User: My target is the type III-B CRISPR module-associated protein Cmr3: MMNWYSFEPADTLFFRGAQPMNIGENHTAAAEFPPPAQTIAGALRTAVLRQNNVSIGDYYLTPVNERIMSLIGSADRAAGFLVIGPLFRLGDAVFTPAPYSWFTDKRDTPKGNVRVYRSRPINNGLVVNSTGSLYWVKGEEGELETLGGRWILLSDLHSQKKEVHVKHLHDFFVDEPRTGIALEKNRRVRQHHIYSFTHARLRTGVSIVFGVDKDLPLAEEGILKLGAEQRFGIYRKISAIQTKHSNTGLYLSLSLVEGTKEANNAVVATGKVKYLGGWDMKKGFHKPMKGYFPPGSVFDKKLNGNFIEL

My starting design is a 73-residue minibinder: MKKGYELKQNEDRIVKIYEQNGKYYVEQLHKGKSIKKEEISKGQYKTLVKLAKNYAEIMPKKGARLTLFEEED

This is the structural model for those sequences.
Amino acid sequence: MMNWYSFEPADTLFFRGAQPMNIGENHTAAAEFPPPAQTIAGALRTAVLRQNNVSIGDYYLTPVNERIMSLIGSADRAAGFLVIGPLFRLGDAVFTPAPYSWFTDKRDTPKGNVRVYRSRPINNGLVVNSTGSLYWVKGEEGELETLGGRWILLSDLHSQKKEVHVKHLHDFFVDEPRTGIALEKNRRVRQHHIYSFTHARLRTGVSIVFGVDKDLPLAEEGILKLGAEQRFGIYRKISAIQTKHSNTGLYLSLSLVEGTKEANNAVVATGKVKYLGGWDMKKGFHKPMKGYFPPGSVFDKKLNGNFIEL
Amino acid sequence: MKKGYELKQNEDRIVKIYEQNGKYYVEQLHKGKSIKKEEISKGQYKTLVKLAKNYAEIMPKKGARLTLFEEED
């Protein structure tokens, strides 16, 4: 079944963005938080390799242990497990990305107990989505804004209450600027350059939680290296986090969703598409930019991946 | 004068979201013929403009586009 874990950083976390970092310039893209599921999957692969004494060389060259490679993948093989989430936990409360198809009055309090207007398909819709229906809240006179980009209490996701408990992303962490120094060639005779980037510190009582759909060969508690700059923390196996089944035919993304043809045809509500690329350190070239729907996007077909029923 | 936004959703369907004489409207056209016109509130106008912008951003490969328009009565 689904195995759930918590992650508590030892200190701050830092995740590099897709853009190159210029020495001496101010960069804020490093605060991509929470880490996407793909980043958590990578950290889990590394932990599995380390805990089972499989070297990095064996991972990239040839399988030393086919059982492990079939489970975590390799450069030439996709991983055999899926990460669900991540979600934030504060105390006993678990929070999920808010659906982009849910709205609130622009003038209402931006967090706490917030009046929600849940959009639904309407006949003769005013604006047609990818499936031919507009999700709209007819009859509301105030200016509405989407809850997408915010977080809601997971237990409120399937409630029929008129108010839901909302938190903003920065209710879970604070930014901590860091200053680095880079030296050219010979530090005695060359100028050095100062640059800054932003770490994230989880607020007191907050942890990251995520599910894995396989039994990974991991200890129930251990070190997880998550992020750049040698950042790490403790993961612990936890009690299952309950998600309800629904019969709405709608699915909520919990992390980035690649804009494949299937995803583009299924999306009914989303925010701004995020374009990501990267540098392939092994192959030495820049990866092509790809578009991703943000967490909280809503789809009207069951796609494979990191979704819960809305 | 009508002033606002025009969303071309596909070859046949256009949605106009506009202000006219201090009131706000949404109008749906099919093959150039108006099939529905509704008066809306200023708040609904702002919400629909946001949704139309998001739709045009998501669906450019299907020919969707959003443009500003002004039209004399």

How does it sit?

Expert: All structures and binding outcomes here are computed, not measured. The binder's first helix supplies most of the interface. Its Gln44, Thr47, Leu48 and Leu51 gather around target Trp136, Lys50 forms a salt bridge with target Glu143, and Asn54 and Ile58 meet target Thr270. From the binder's strands, Val15 rests on target Leu126 and Glu38 pairs with target Lys138. Throughout, residues numbered above 73 belong to the target.

User: In the model, does Glu38Asp/Thr47Trp tighten or loosen the complex?

Expert: It loosens the modelled complex, so the starting design remains our reference, the best so far. Glu38, on strand 4, pairs with target Lys138, while Thr47 touches Trp136 and hydrogen-bonds to the Leu144 backbone. The variant cannot be placed reliably. Aspartate may be too short or tryptophan too bulky, but neither is tested alone.

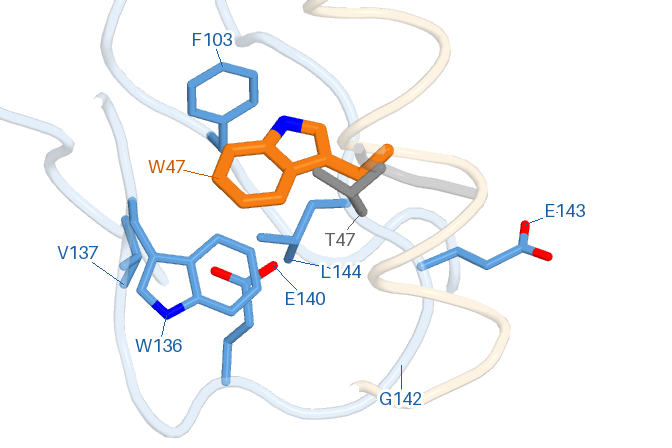
Thr47Trp, with the old side chain gray, the new one orange and target residues, including Trp136 and Leu144, blue. Each close-up shows one of several predicted models, with close polar atoms joined by dashes; the text follows the consensus of the predictions, so the two can differ.

User: Does Met59Lys/Lys61His lose or gain affinity?

Expert: It gains predicted affinity and becomes the reference. On the helix, Met59 only grazes the target and Lys61 has no lasting partner. Now Lys59 hydrogen-bonds to the backbones of target Asn264, Asn265 and Val267 and lies against Val267, while His61 rests on Asn264 and bonds to Asn265. Lysine's amino group suits a cluster of backbone carbonyls, though either mutation could supply the gain.

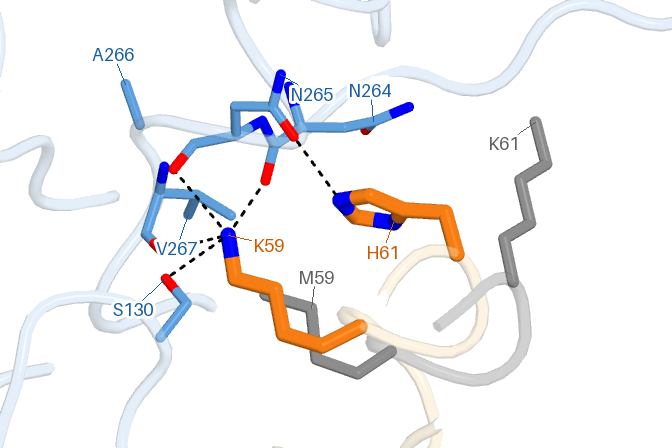
Met59Lys/Lys61His with target Asn264, Asn265 and Val267.

User: Does Gln9Phe/His61Asn do anything to binding at all?

Expert: Yes, it weakens predicted binding. On strand 1, Phe9 merely trades a faint contact with target Asn129 for one with Val127. Asn61 loses histidine's hold on Asn264 and Asn265, which seems the likelier cost.

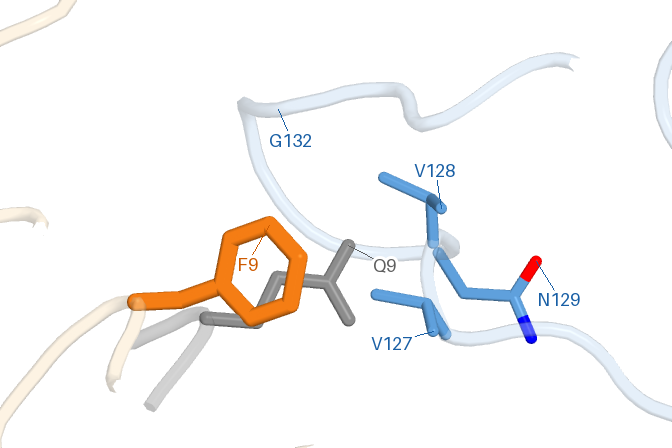
Gln9Phe with target Val127 and Asn129.

User: Rate Gln28Asn/Glu38Leu as a change to binding.

Expert: Harmful, the prediction suggests. In the current reference, Gln28 on strand 3 only brushes the target, and Glu38 has no stable partner. Both replacements settle against target Leu126, and the helix gains contacts too, so the contacts do not explain the decline.

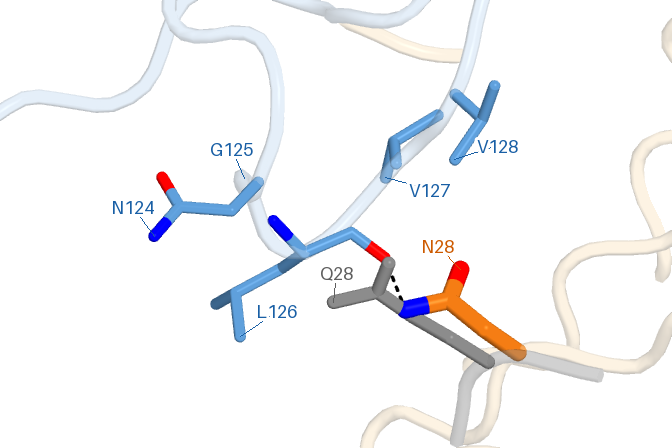
Gln28Asn with target Gly125 and Leu126.

User: Does Gln9Leu/Lys59Asn/His61Leu make the binder stick better?

Expert: No, predicted binding is worse. Leu9 finds no partner, and Asn59 and Leu61 only skim target Asn264. Their hydrogen bonds to that patch are gone, plausibly because asparagine lacks lysine's reach and leucine's side chain cannot form any.

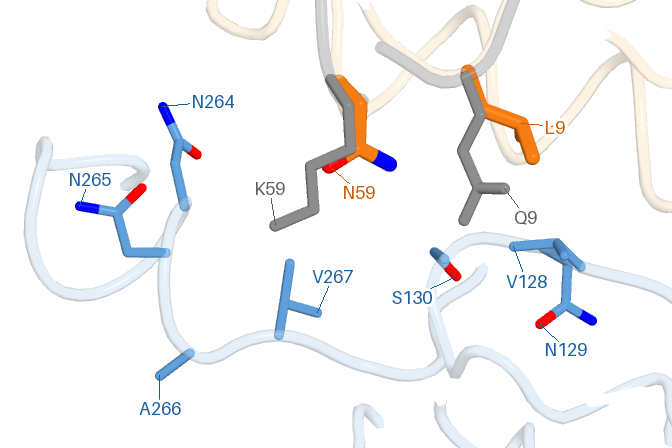
Lys59Asn and Gln9Leu with target Asn129, Asn264, Asn265 and Val267.

User: Would you expect His30Phe/Asn54Gln/Lys62Leu to destabilise the complex?

Expert: No, it is predicted to be far more stable, and this variant becomes the reference. On strand 3, Phe30 lies against target Val127, where histidine has no steady contact. On the helix, the longer Gln54 turns a light touch on Thr270 into packing and a backbone hydrogen bond. Position 62 stays marginal, brushing Gly132 instead of Asn265. The binder also shifts, bonding Gln28 to the target's Ile122 backbone and Gln44 to that of Gly139. No single mutation can take the credit.

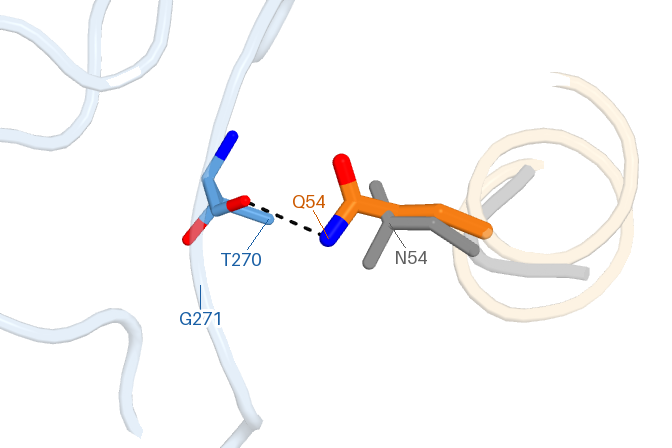
Asn54Gln with target Thr270 and Gly271.

User: Does Gln9Phe/Lys59Asn tighten or loosen the complex?

Expert: It loosens the modelled complex greatly. In the new reference, Gln9 bonds to the backbone of target Gly132, and Lys59 still holds the backbone around Asn264. The variant's placement is uncertain, but neither replacement seems able to reproduce those bonds.

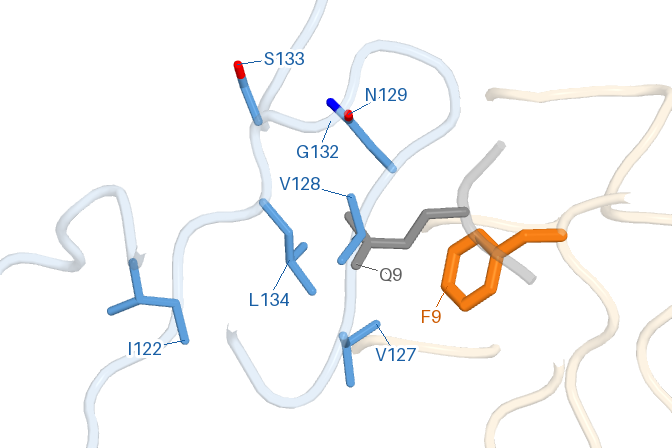
Gln9Phe with target Val127, Gly132 and Leu134.

User: Does Asn10Asp/Glu38Trp/Tyr55Trp lose or gain affinity against the reference?

Expert: It loses a great deal of predicted affinity. Position 10 is unengaged either way. Trp38 meets target Trp136 but gives up the Lys138 salt bridge present in this reference. On the helix, Tyr55 lies along Gly132, Ser133 and Leu134 and bonds to the Gly132 backbone, whereas Trp55 sits on Val127. The binder shifts, perhaps to accommodate the larger rings, and Gln28 leaves target Ile122.

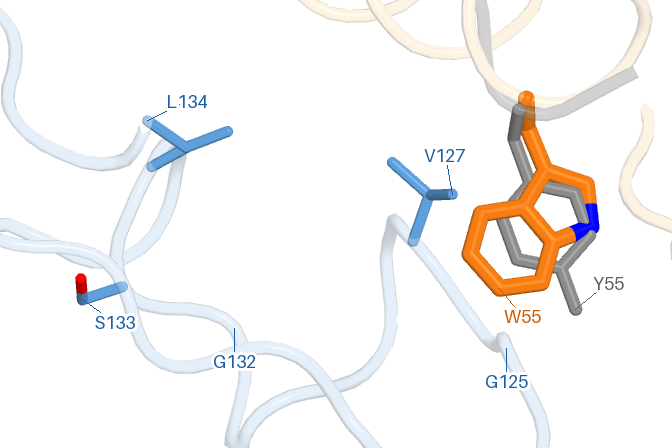
Tyr55Trp with target Val127, Gly132, Ser133 and Leu134.

User: Does Gln9Ser/Glu39Asp/Gln54Val affect binding at all?

Expert: Yes, it weakens computed binding. Ser9 loses the backbone bond to target Gly132, Val54 loses the one to Thr270, and Asp39 on strand 4 drops a faint contact with Lys138. All three side chains are shorter, suggesting that reach matters.

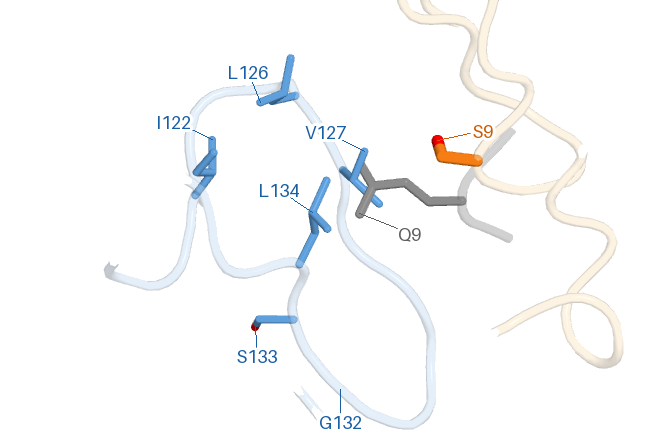
Gln9Ser with target Val127 and Gly132.

User: How would you rate Thr47Lys/Leu51Phe?

Expert: Very harmful, by prediction. Thr47 bonds to the target's Leu144 backbone, and Leu51 nestles against Phe103 and Trp136. Larger residues might crowd this aromatic patch, but the variant has no trustworthy placement to confirm that.

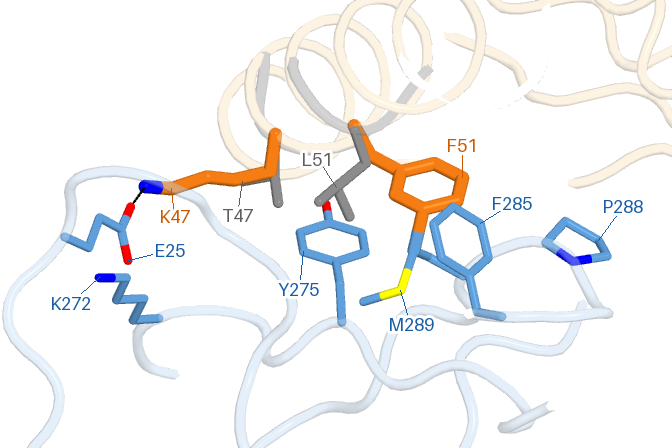
Thr47Lys/Leu51Phe, with the old binder laid onto the new pose and target Lys272, Tyr275 and Phe285 drawn.

User: Does Gln28Thr/Gly43Ala make the binder stick better?

Expert: No, predicted binding is much worse. Thr28 loses glutamine's packing and backbone bond at target Ile122. Early in the helix, Gly43 lightly touches the target loop from Glu141 to Glu143. Ala43 presses on Gly142, while binder Ser41 and Gln44 lose their bonds to Glu141 and Glu140. The added methyl may hold that loop away, though its effect is not isolated.

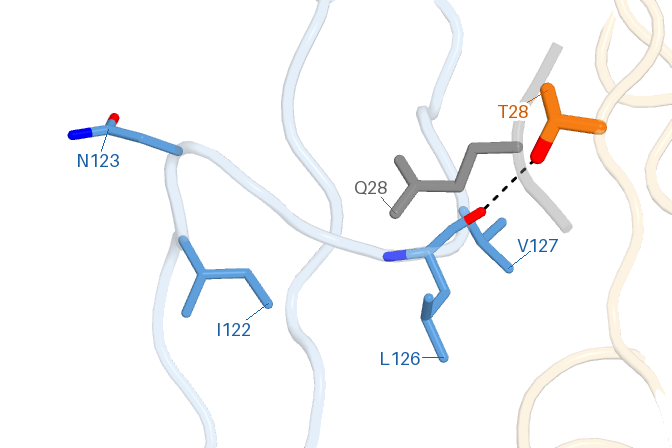
Gln28Thr with target Ile122 and Leu126.

User: Would you expect Gln20Lys/Gly43Ala/Gln54Leu to destabilise the complex?

Expert: Yes, severely, in the model. Gln20 on strand 2 has no regular contact to lose. Alanine may again crowd the target loop, and leucine cannot make Gln54's side-chain hydrogen bonds near Thr270. Both explanations are inferences, since no dependable bound arrangement emerges.

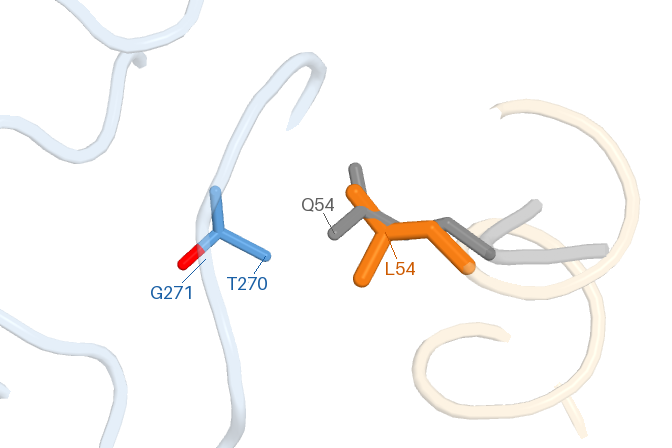
Gln54Leu with target Thr270 and Gly271.

User: Does Lys36Gly/Glu38Gln/Leu48Tyr tighten or loosen the complex?

Expert: It loosens the predicted complex substantially. Position 36 on strand 4 is unengaged before and after, while neutral Gln38 forfeits the salt bridge with target Lys138. Leu48's hydrophobic packing against Ile122 and Trp136 gives way to a tyrosine hydrogen bond with the Val137 backbone. The binder moves and Gln28 loses Ile122, so the new bond appears poor compensation.

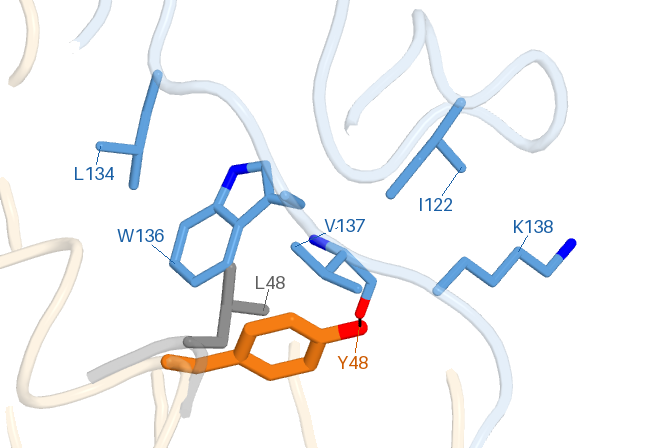
Leu48Tyr with target Ile122, Trp136 and Val137.

User: Does Ala52Leu/Tyr55Asn lose or gain affinity?

Expert: Predicted affinity drops sharply. On the helix, Ala52 only brushes target Leu134, whereas Leu52 reaches Val127. Asn55, however, keeps just a trace of tyrosine's broad contact from Gly132 to Leu134. The binder resettles, gaining contacts with Leu126 and losing Gln28's grip on Ile122. Since the tryptophan variant also fares badly, tyrosine's particular shape and hydroxyl may both matter.

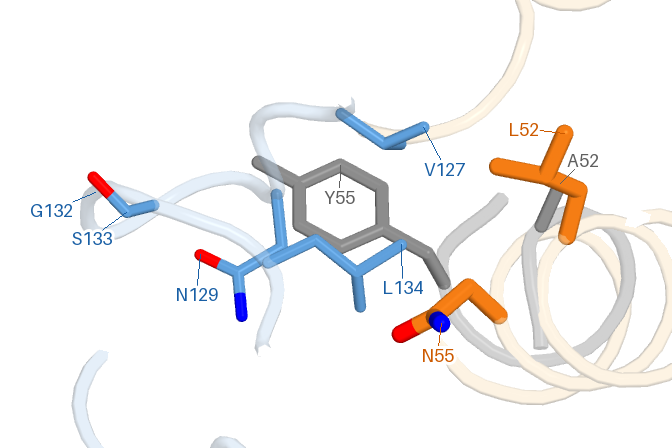
Ala52Leu/Tyr55Asn with target Val127, Gly132 and Leu134.

User: Does Gln54Leu/His61Leu do anything to binding?

Expert: Yes, it greatly weakens modelled binding. Leu54 still lies against target Thr270 but lacks the hydrogen bond, and Leu61 lets go of Asn264 and Asn265. Binder Ile58 picks up Phe293, while Gln28 slips from Ile122 to Leu126. These polar sites seem to need more than hydrophobic contact.

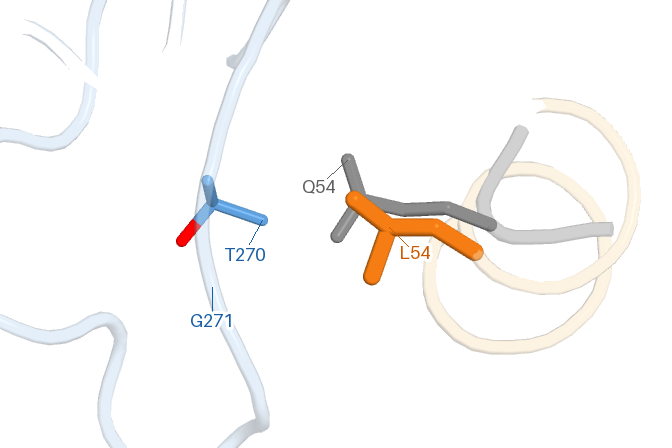
Gln54Leu beside target Thr270 and Gly271.

User: Rate Gly43Lys/Gln44Asp as a change to binding.

Expert: Strongly harmful, according to the prediction. Gly43 sits close to the target loop, where Gln44 leans on Lys138 and bonds to the Gly139 and Glu140 backbones. The variant's position is unresolved. Lysine may be too large, and aspartate brings a short, negative side chain toward an already acidic loop.

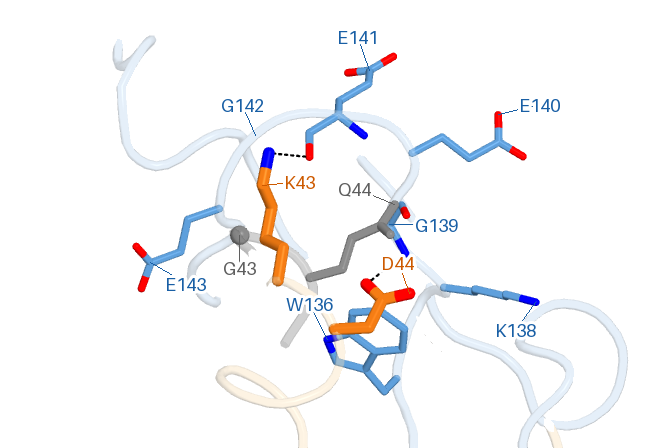
Gly43Lys/Gln44Asp with the target loop from Lys138 to Glu143.

User: Does Ile40Thr/Lys50Glu/Leu51Phe make the binder stick better?

Expert: No, computed binding is far worse. In a binder loop, Thr40 loses a slight touch on target Trp136. Glu50 breaks the salt bridge with Glu143 and may repel it. Phe51 keeps leucine's partners, Phe103 and Trp136, but the binder shifts and Gln28 parts from Ile122. Charge reversal and added bulk could both contribute.

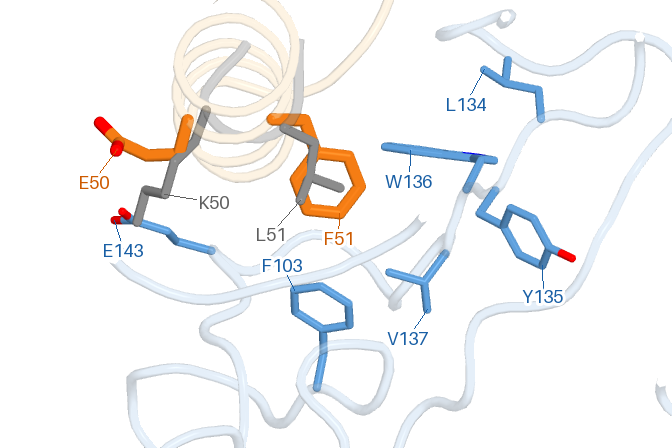
Lys50Glu and Leu51Phe with target Phe103, Trp136 and Glu143.

User: Which design comes out best overall?

Expert: The reference carrying Met59Lys/Lys61His and His30Phe/Asn54Gln/Lys62Leu. It is predicted to bind far better than the start, and its interface is modelled with confidence.

Its sequence is: MKKGYELKQNEDRIVKIYEQNGKYYVEQLFKGKSIKKEEISKGQYKTLVKLAKQYAEIKPHLGARLTLFEEED

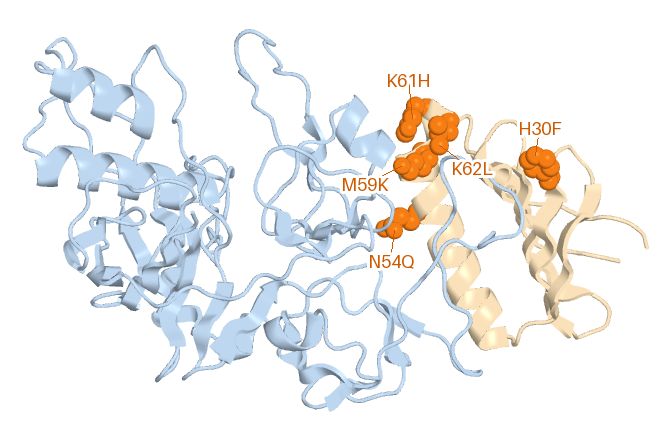
The whole final complex, with the target pale blue, the binder pale orange and side chains that differ from the start as orange spheres.

User: What does this target want from a binder?

Expert: The predictions favor a hydrophobic centre surrounded by hydrogen bonds to the target's backbone. Binder Leu48 and Leu51 cover target Trp136 and neighbouring Ile122 and Phe103, Phe30 meets Val127, and Tyr55 lies along Gly132 to Leu134. Around them, the predictions favor glutamine's reach at binder positions 9, 28, 44 and 54, small polar Ser41 and Thr47, and Lys59 with His61 at the target's Asn264 patch. Binder Glu38 and Lys50 complement the charges of target Lys138 and Glu143.

They disfavor extra bulk at binder positions 43, 47, 48 and 51, shorter or nonpolar replacements for the hydrogen-bonding residues, and loss of those charge pairs. Because every variant combines mutations, each preference for a single position remains an inference.